Minibinder edits against UPF0102 protein A2231_02605

The target was UPF0102 protein A2231_02605 from Candidatus Firestonebacteria, or possibly one domain of it.

Target sequence: MFWKKLLGNSGETLAAIYLQKNGYKIIARNYKCRYGEIDIIAKEKNTWCFIEVKAIAKSKSESPFDTIGKKKMEHIENTAAHYVAENKLGNERVRFDAVGIRISAGKQEIELVKGIL

Starting binder sequence: MKKTERYIESLTLEEAVAKKFAVLGEYLVKDEKGELTKKSRKFYKQTIAILRRVVAERRRAAQ

Predicted complex (target, then binder):
Amino acid sequence: MFWKKLLGNSGETLAAIYLQKNGYKIIARNYKCRYGEIDIIAKEKNTWCFIEVKAIAKSKSESPFDTIGKKKMEHIENTAAHYVAENKLGNERVRFDAVGIRISAGKQEIELVKGIL
Amino acid sequence: MKKTERYIESLTLEEAVAKKFAVLGEYLVKDEKGELTKKSRKFYKQTIAILRRVVAERRRAAQ
């Protein structure tokens, strides 16, 4: 059974729905380039938001990255910067956000953290 | 380079974040295309480092 993969995809969809209810307009999902991946790209009013979705398990991962997460943070940063250059968004406001999702016993707990970079 | 640093230090947090990503993106695209010289690579790297420092400073002041 591929429950864990299916739940991962469901987590990103839940994040997108949550963001839309909170005033975000989804622009792209699963953006990839040579530097890495961005789960969700959205706009909140005039701000371009690059969003990482963290599904399941640990209760804290939406905080600033620790030393162990440095490489992943660099990949996210470079990927977003590449998107900015490719789409000519150099004069736009940008922000990094994280959505944490905890699923247990059919319950969903969603936390949005703005400005993590 | 002193002029660049003074300019960056005049930016708000939001402005510095936006500028960091614009400059980093330009750097990455030019690097992919082989369009950087030794001087321009050094300029981009120094500018990005200053932006990262200023963003970190502004975030601490905000908390």

All structures and binding changes described here were computed, not measured.

Predicted binding after L24N was much weaker. Leu24, on the binder's second helix, had packed against Glu77 and Ala81 of a target helix. Asparagine kept the Ala81 contact and hydrogen-bonded to the target's Asn78, but no longer rested on Glu77, and the binder's Ala22 came away from the target's Gly90. The new hydrogen bond apparently could not make up for the loss of a well-fitted nonpolar side chain.

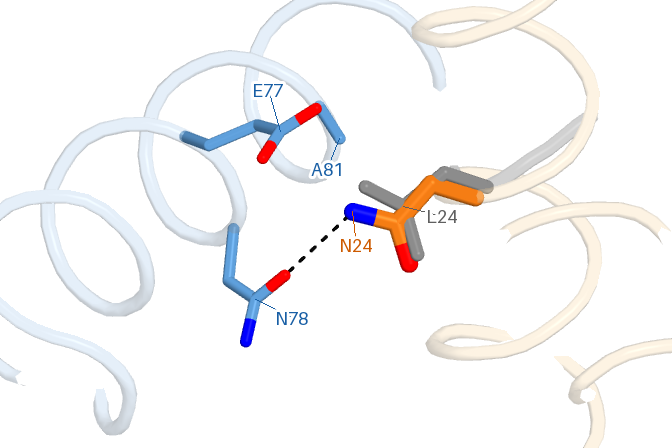
L24N with target residues Glu77, Asn78 and Ala81, showing the old side chain in gray, the new one in orange and the target's residues in blue. Only one of the repeated predictions is pictured each time, with dashes for its possible hydrogen bonds; the discussion ignores those that don't recur across predictions.

The E32Q mutant, modelled in complex with the target, appeared to be a far weaker binder. Glu32, further along the second helix, had lain against the target's loop residues Arg34 and Tyr35 and formed hydrogen bonds with Tyr35 and His82. Glutamine retained only the bond to His82. The two side chains are nearly the same size, so the loss probably reflected a need for the carboxylate, a strong hydrogen-bond acceptor whose charge would also suit the nearby arginine.

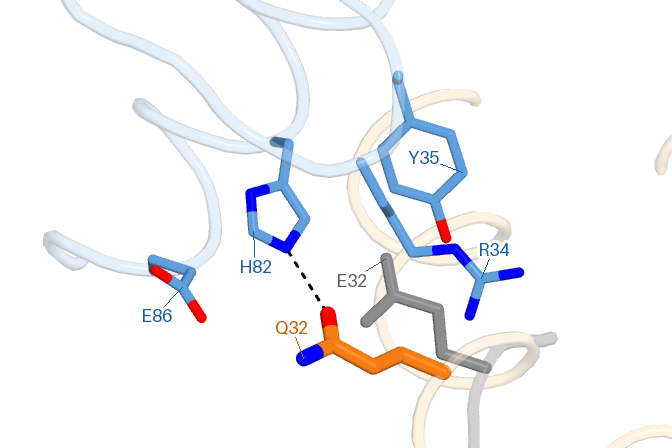
E32Q with target residues Arg34, Tyr35, His82 and Glu86.

The E32A mutant's predicted engagement with the target fell sharply. Alanine only grazed the target's Arg34, Tyr35 and His82 and could make none of glutamate's side-chain hydrogen bonds. Elsewhere, the binder's Phe21 traded its contact with the target's Glu77 for one with Val84, and Ala22 lost touch with the target's Gly90. Together with the glutamine result, this suggested that the acidic group anchored this end of the helix.

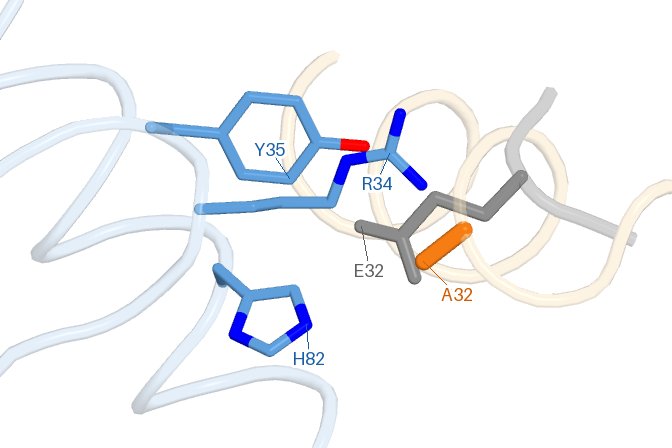
E32A with target residues Arg34, Tyr35 and His82.

V29Y, when placed in the parent sequence, shifted predicted binding very unfavorably. Val29 sat on the second helix at the margin of the interface, just brushing the target's His82, Ala85 and Glu86. Tyrosine found no lasting contact with the target, and the binder's Glu32 lost its hydrogen bond to His82. The large ring may have disturbed that neighboring interaction while supplying nothing in return.

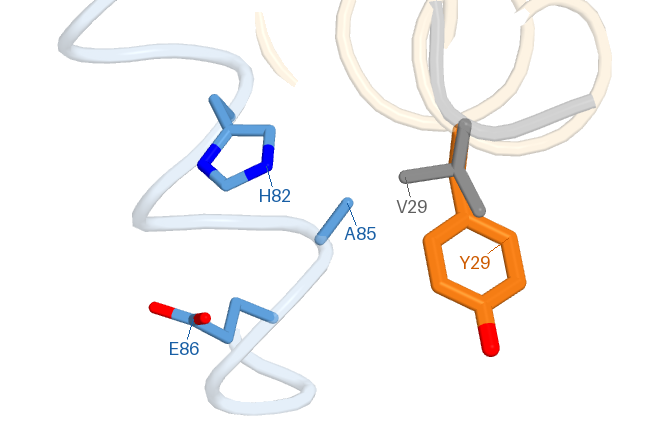
V29Y with target residues His82, Ala85 and Glu86.

Carrying L24Y, the binder was predicted to bind far worse than the parent sequence. Leucine had fitted against the target's Glu77 and Ala81, whereas the tyrosine mutant could not be placed on the target with confidence. There were therefore no reliable new contacts to examine, though a rigid aromatic ring may simply have been too bulky for the space between the two helices.

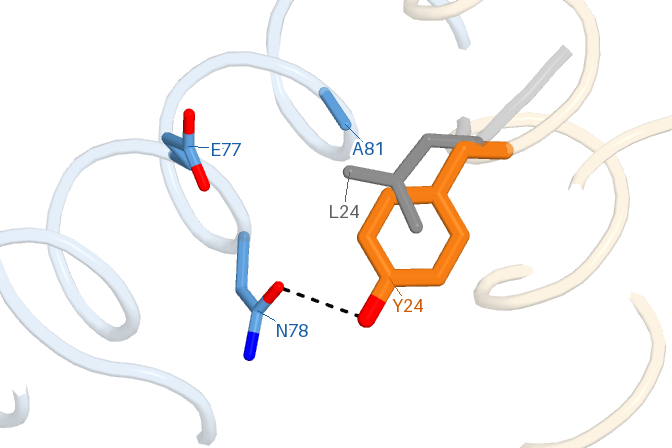
L24Y with target residues Glu77, Asn78 and Ala81.

For L24F, the prediction was greatly weakened binding relative to the parent sequence. Again, no trustworthy arrangement of the complex emerged to replace leucine's packing on the target's Glu77 and Ala81. Phenylalanine lacks tyrosine's hydroxyl, so the shared result pointed to the ring's size and shape as the likely problem. Being hydrophobic was not enough here.

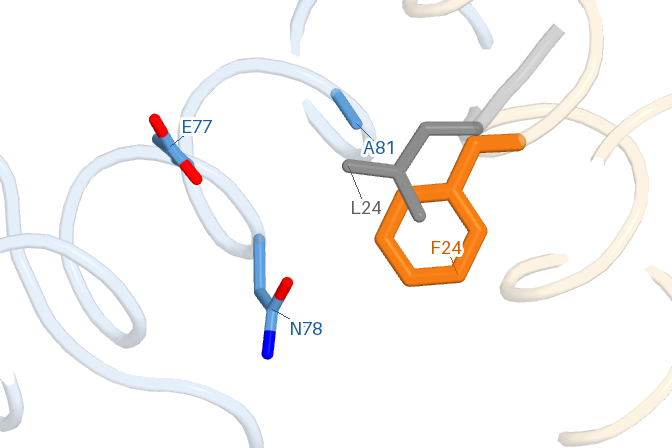
L24F with target residues Glu77, Asn78 and Ala81.

Binding after E14T was computed to be far weaker. Glu14, near the start of the binder's second helix, had formed a salt bridge with the target's loop residue Arg93. With threonine, the binder's position on the target became uncertain. Threonine is short and uncharged and cannot form that bridge, and its branching close to the backbone also makes it less comfortable in a helix. Either property could have contributed.

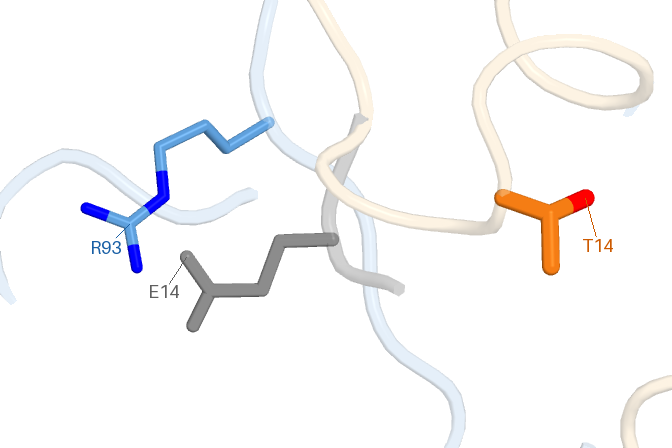
E14T, laid onto the pose of the parent sequence, with target residue Arg93.

In the modelled complex, the L28Q mutant seemed a weaker binder. Leu28, a turn beyond Leu24 on the same helix, had packed against the target's Tyr35 and Asn78. Glutamine stayed on Tyr35 and hydrogen-bonded to the target backbone at Asn78 and His82, but gave up the packing on Asn78. The binder's Lys20 gained packing on the target's Glu77, while Glu32 lost its bond to His82. As at position 24, new polar contacts seemed a poor exchange for leucine's fit.

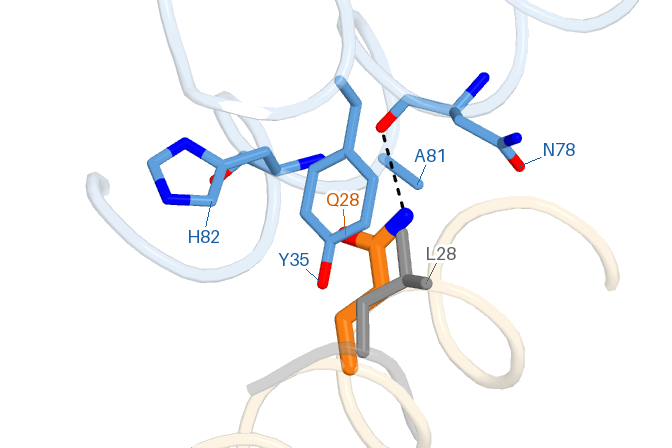
L28Q with target residues Tyr35, Asn78, Ala81 and His82.

The L24I mutant's engagement with the target likely remained steady. Isoleucine packed on the target's Glu77 and Ala81 just as leucine had, and the binder's Lys20 picked up packing against Glu77. Of the replacements at position 24, only this one preserved both leucine's size and its aliphatic character, which probably explained why it was tolerated. It offered no clear gain, so the parent sequence kept Leu24.

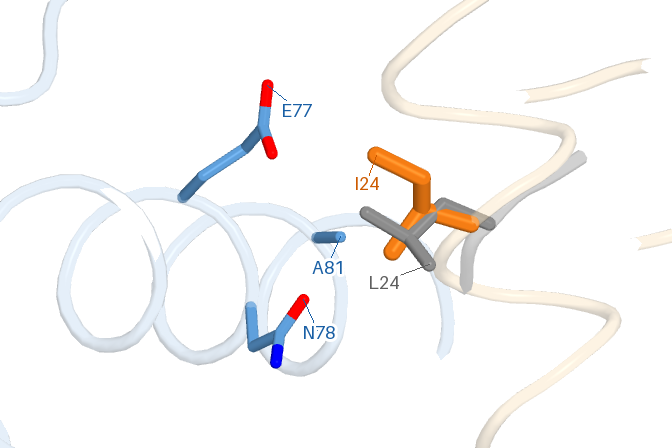
L24I with target residues Glu77, Asn78 and Ala81.

Placing L28M in the parent sequence moved predicted binding strongly in the unfavorable direction. Where leucine had rested on the target's Tyr35 and Asn78, methionine gave no dependable model of the bound state. This is usually a mild substitution, and the contacts did not explain so large a loss. One possibility was that the site needed leucine's compact, branched shape more than a flexible nonpolar chain.

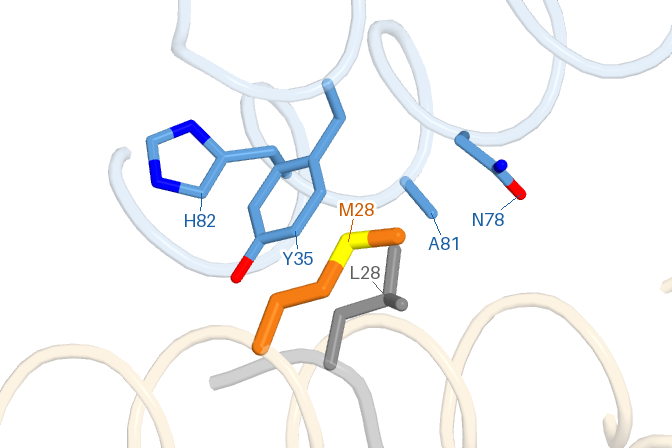
L28M with target residues Tyr35, Asn78, Ala81 and His82.

With F21Y, the binder was expected to bind better than the parent sequence. Phe21, in the middle of the second helix, had occupied a largely nonpolar patch formed by the target's helical Glu77, Ala80 and Ala81 and its strand residues Val94 and Phe96. Tyrosine packed on the same residues, so the patch evidently had room for the added hydroxyl. No new hydrogen bond appeared, and the contacts left the gain unexplained. F21Y became part of the parent sequence.

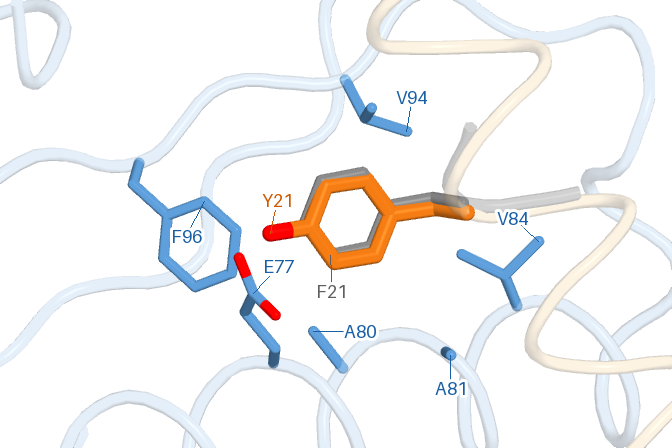
F21Y with target residues Glu77, Ala80, Ala81, Val84, Val94 and Phe96.

The prediction for L28W was much poorer binding than that of the new parent sequence. Leucine's packing on the target's Tyr35 and Asn78 gave way to a complex whose geometry could not be settled. Tryptophan may have been too large for the site, but size alone would not account for glutamine and methionine. Taken together, the three edits suggested a close preference for leucine's shape.

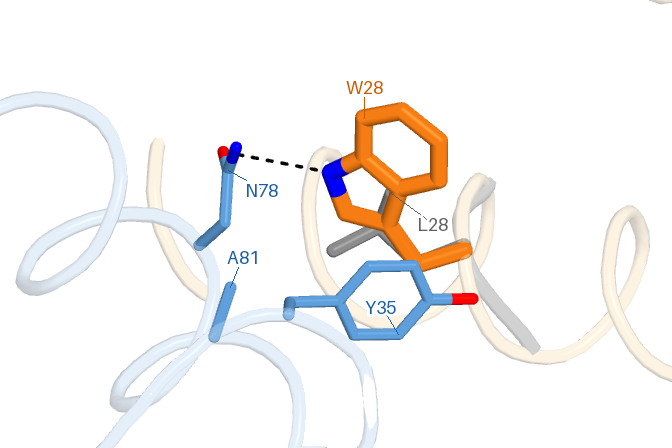
L28W with target residues Tyr35, Asn78 and Ala81.

Modelled binding after A18S was stronger. Ala18, a turn before Tyr21 on the binder's second helix, had made only glancing contact with the target's Glu92 and Val94. Serine formed a hydrogen bond to the backbone of Val94, on a target strand. The gain plausibly came from adding that bond with very little extra bulk, at a position with almost no packing to lose. A18S joined F21Y in the parent sequence.

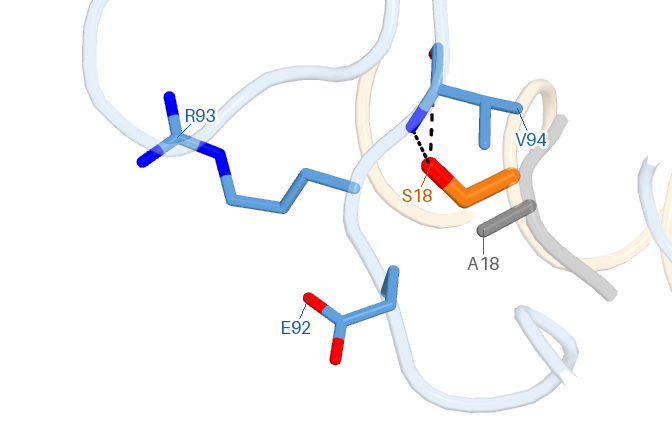
A18S with target residues Glu92, Arg93 and Val94.

Modelled with the target, the K20R mutant seemed no different as a binder. Lys20, on the second helix, had formed a salt bridge with the target's Glu77. Arginine preserved the bridge and also hydrogen-bonded to the backbone of Leu117, the last residue of the target sequence. Either positive side chain appeared to serve, and the extra bond brought no evident benefit. Lys20 was retained.

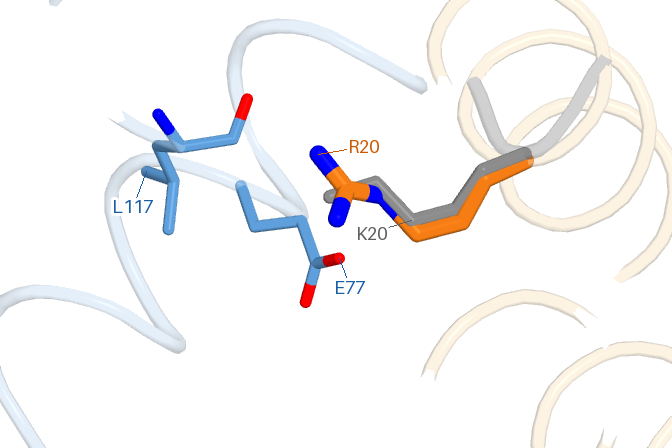
K20R with target residues Glu77 and Leu117.

The A22S mutant's predicted engagement with the target held about level. Ala22, next to Tyr21 in the binder, had packed against Gly90 in a target loop. Serine kept that contact and added a hydrogen bond to the Gly90 backbone, while the binder's Lys20 gained packing on the target's Glu77. The same substitution had helped at position 18, and the contacts did not show why it made no difference here. The edit was not carried forward.

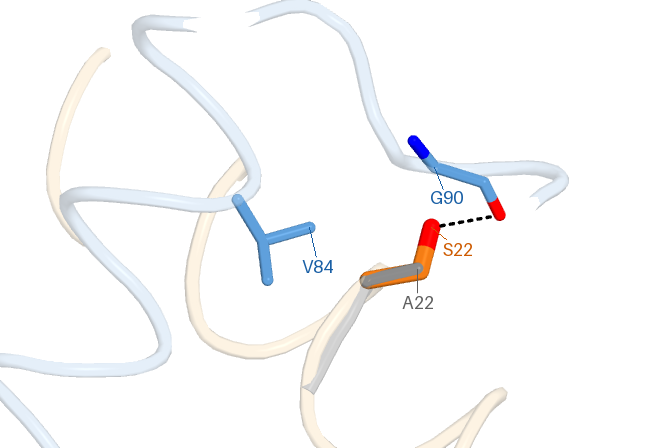
A22S with target residues Val84 and Gly90.

V29A, introduced into the parent sequence, left predicted binding about where it was. In this parent, Val29 only skimmed the target's Ala85, and alanine had no persistent contact with the target. Valine thus seemed to contribute little directly. Given the earlier tyrosine result, the position appeared to tolerate trimming but not a large ring. Val29 stayed in place.

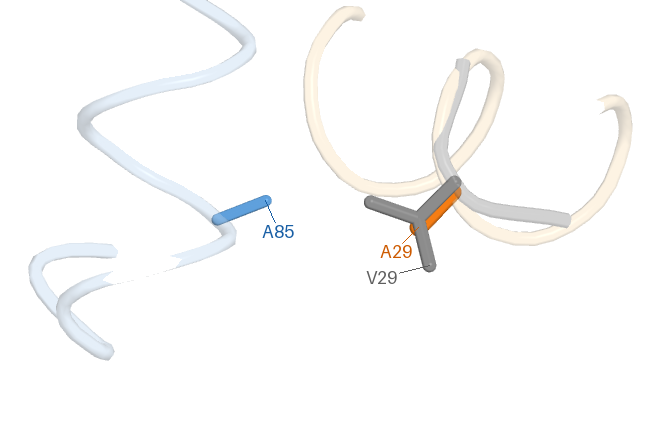
V29A with target residue Ala85.

Carrying E14V, the binder was computed to bind worse than the parent sequence. Here Glu14 both packed against the target's Arg93 and formed a salt bridge with it. Valine preserved the packing but could not pair with the charge. Threonine had also been unfavorable, in an earlier parent, so the salt bridge probably mattered, although both replacements are also less suited to a helix than glutamate. Glu14 was kept.

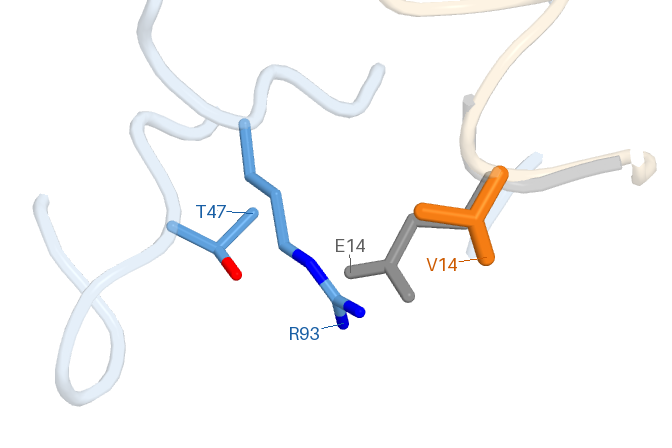
E14V with target residues Thr47 and Arg93.

The best design overall carried F21Y and A18S. It was predicted to bind far better than the starting binder, and its interface was modelled with confidence.

Final binder sequence: MKKTERYIESLTLEEAVSKKYAVLGEYLVKDEKGELTKKSRKFYKQTIAILRRVVAERRRAAQ

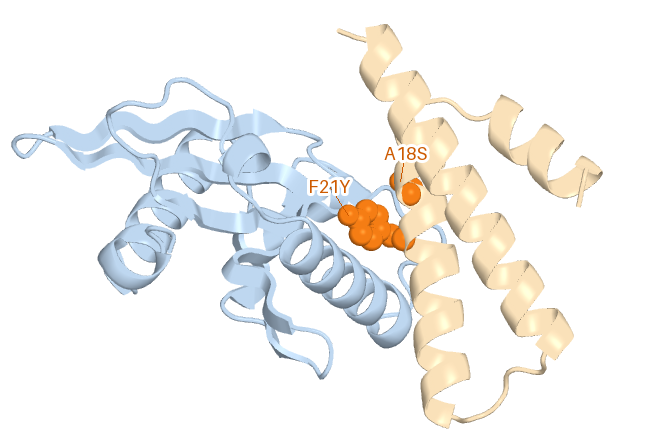
The whole final complex, with the target in pale blue, the binder in pale orange and the side chains that differ from the start as orange spheres.

Against this target, the predictions favored an interface carried mainly by the binder's second helix, with close packing in the middle and an acidic residue toward each end. Position 21 did best with tyrosine, which in the final model lay on the target's Glu77, Ala80, Ala81 and Val94. Position 24 suited leucine or isoleucine against the target's Glu77 and Ala81, and position 28 suited leucine against Tyr35 and Asn78. Glutamate was preferred at position 14, paired with the target's Arg93, and at position 32, beside Arg34 and hydrogen-bonded to Tyr35 and His82.

Around that core, the predictions favored serine at position 18, within reach of the target's Val94 backbone. They accepted lysine or arginine at 20, alanine or serine at 22, and valine or alanine at 29. On the binder's third helix, Arg52 formed a salt bridge with the target's Glu77, and Arg59 bonded to the target backbone at Gly115 and Leu117, but neither arginine was varied.

The predictions argued against aromatic rings at 24, 28 and 29, against methionine at 28, and against removing either acidic group. They also disfavored swapping the central leucines for polar amides, even when those formed new hydrogen bonds.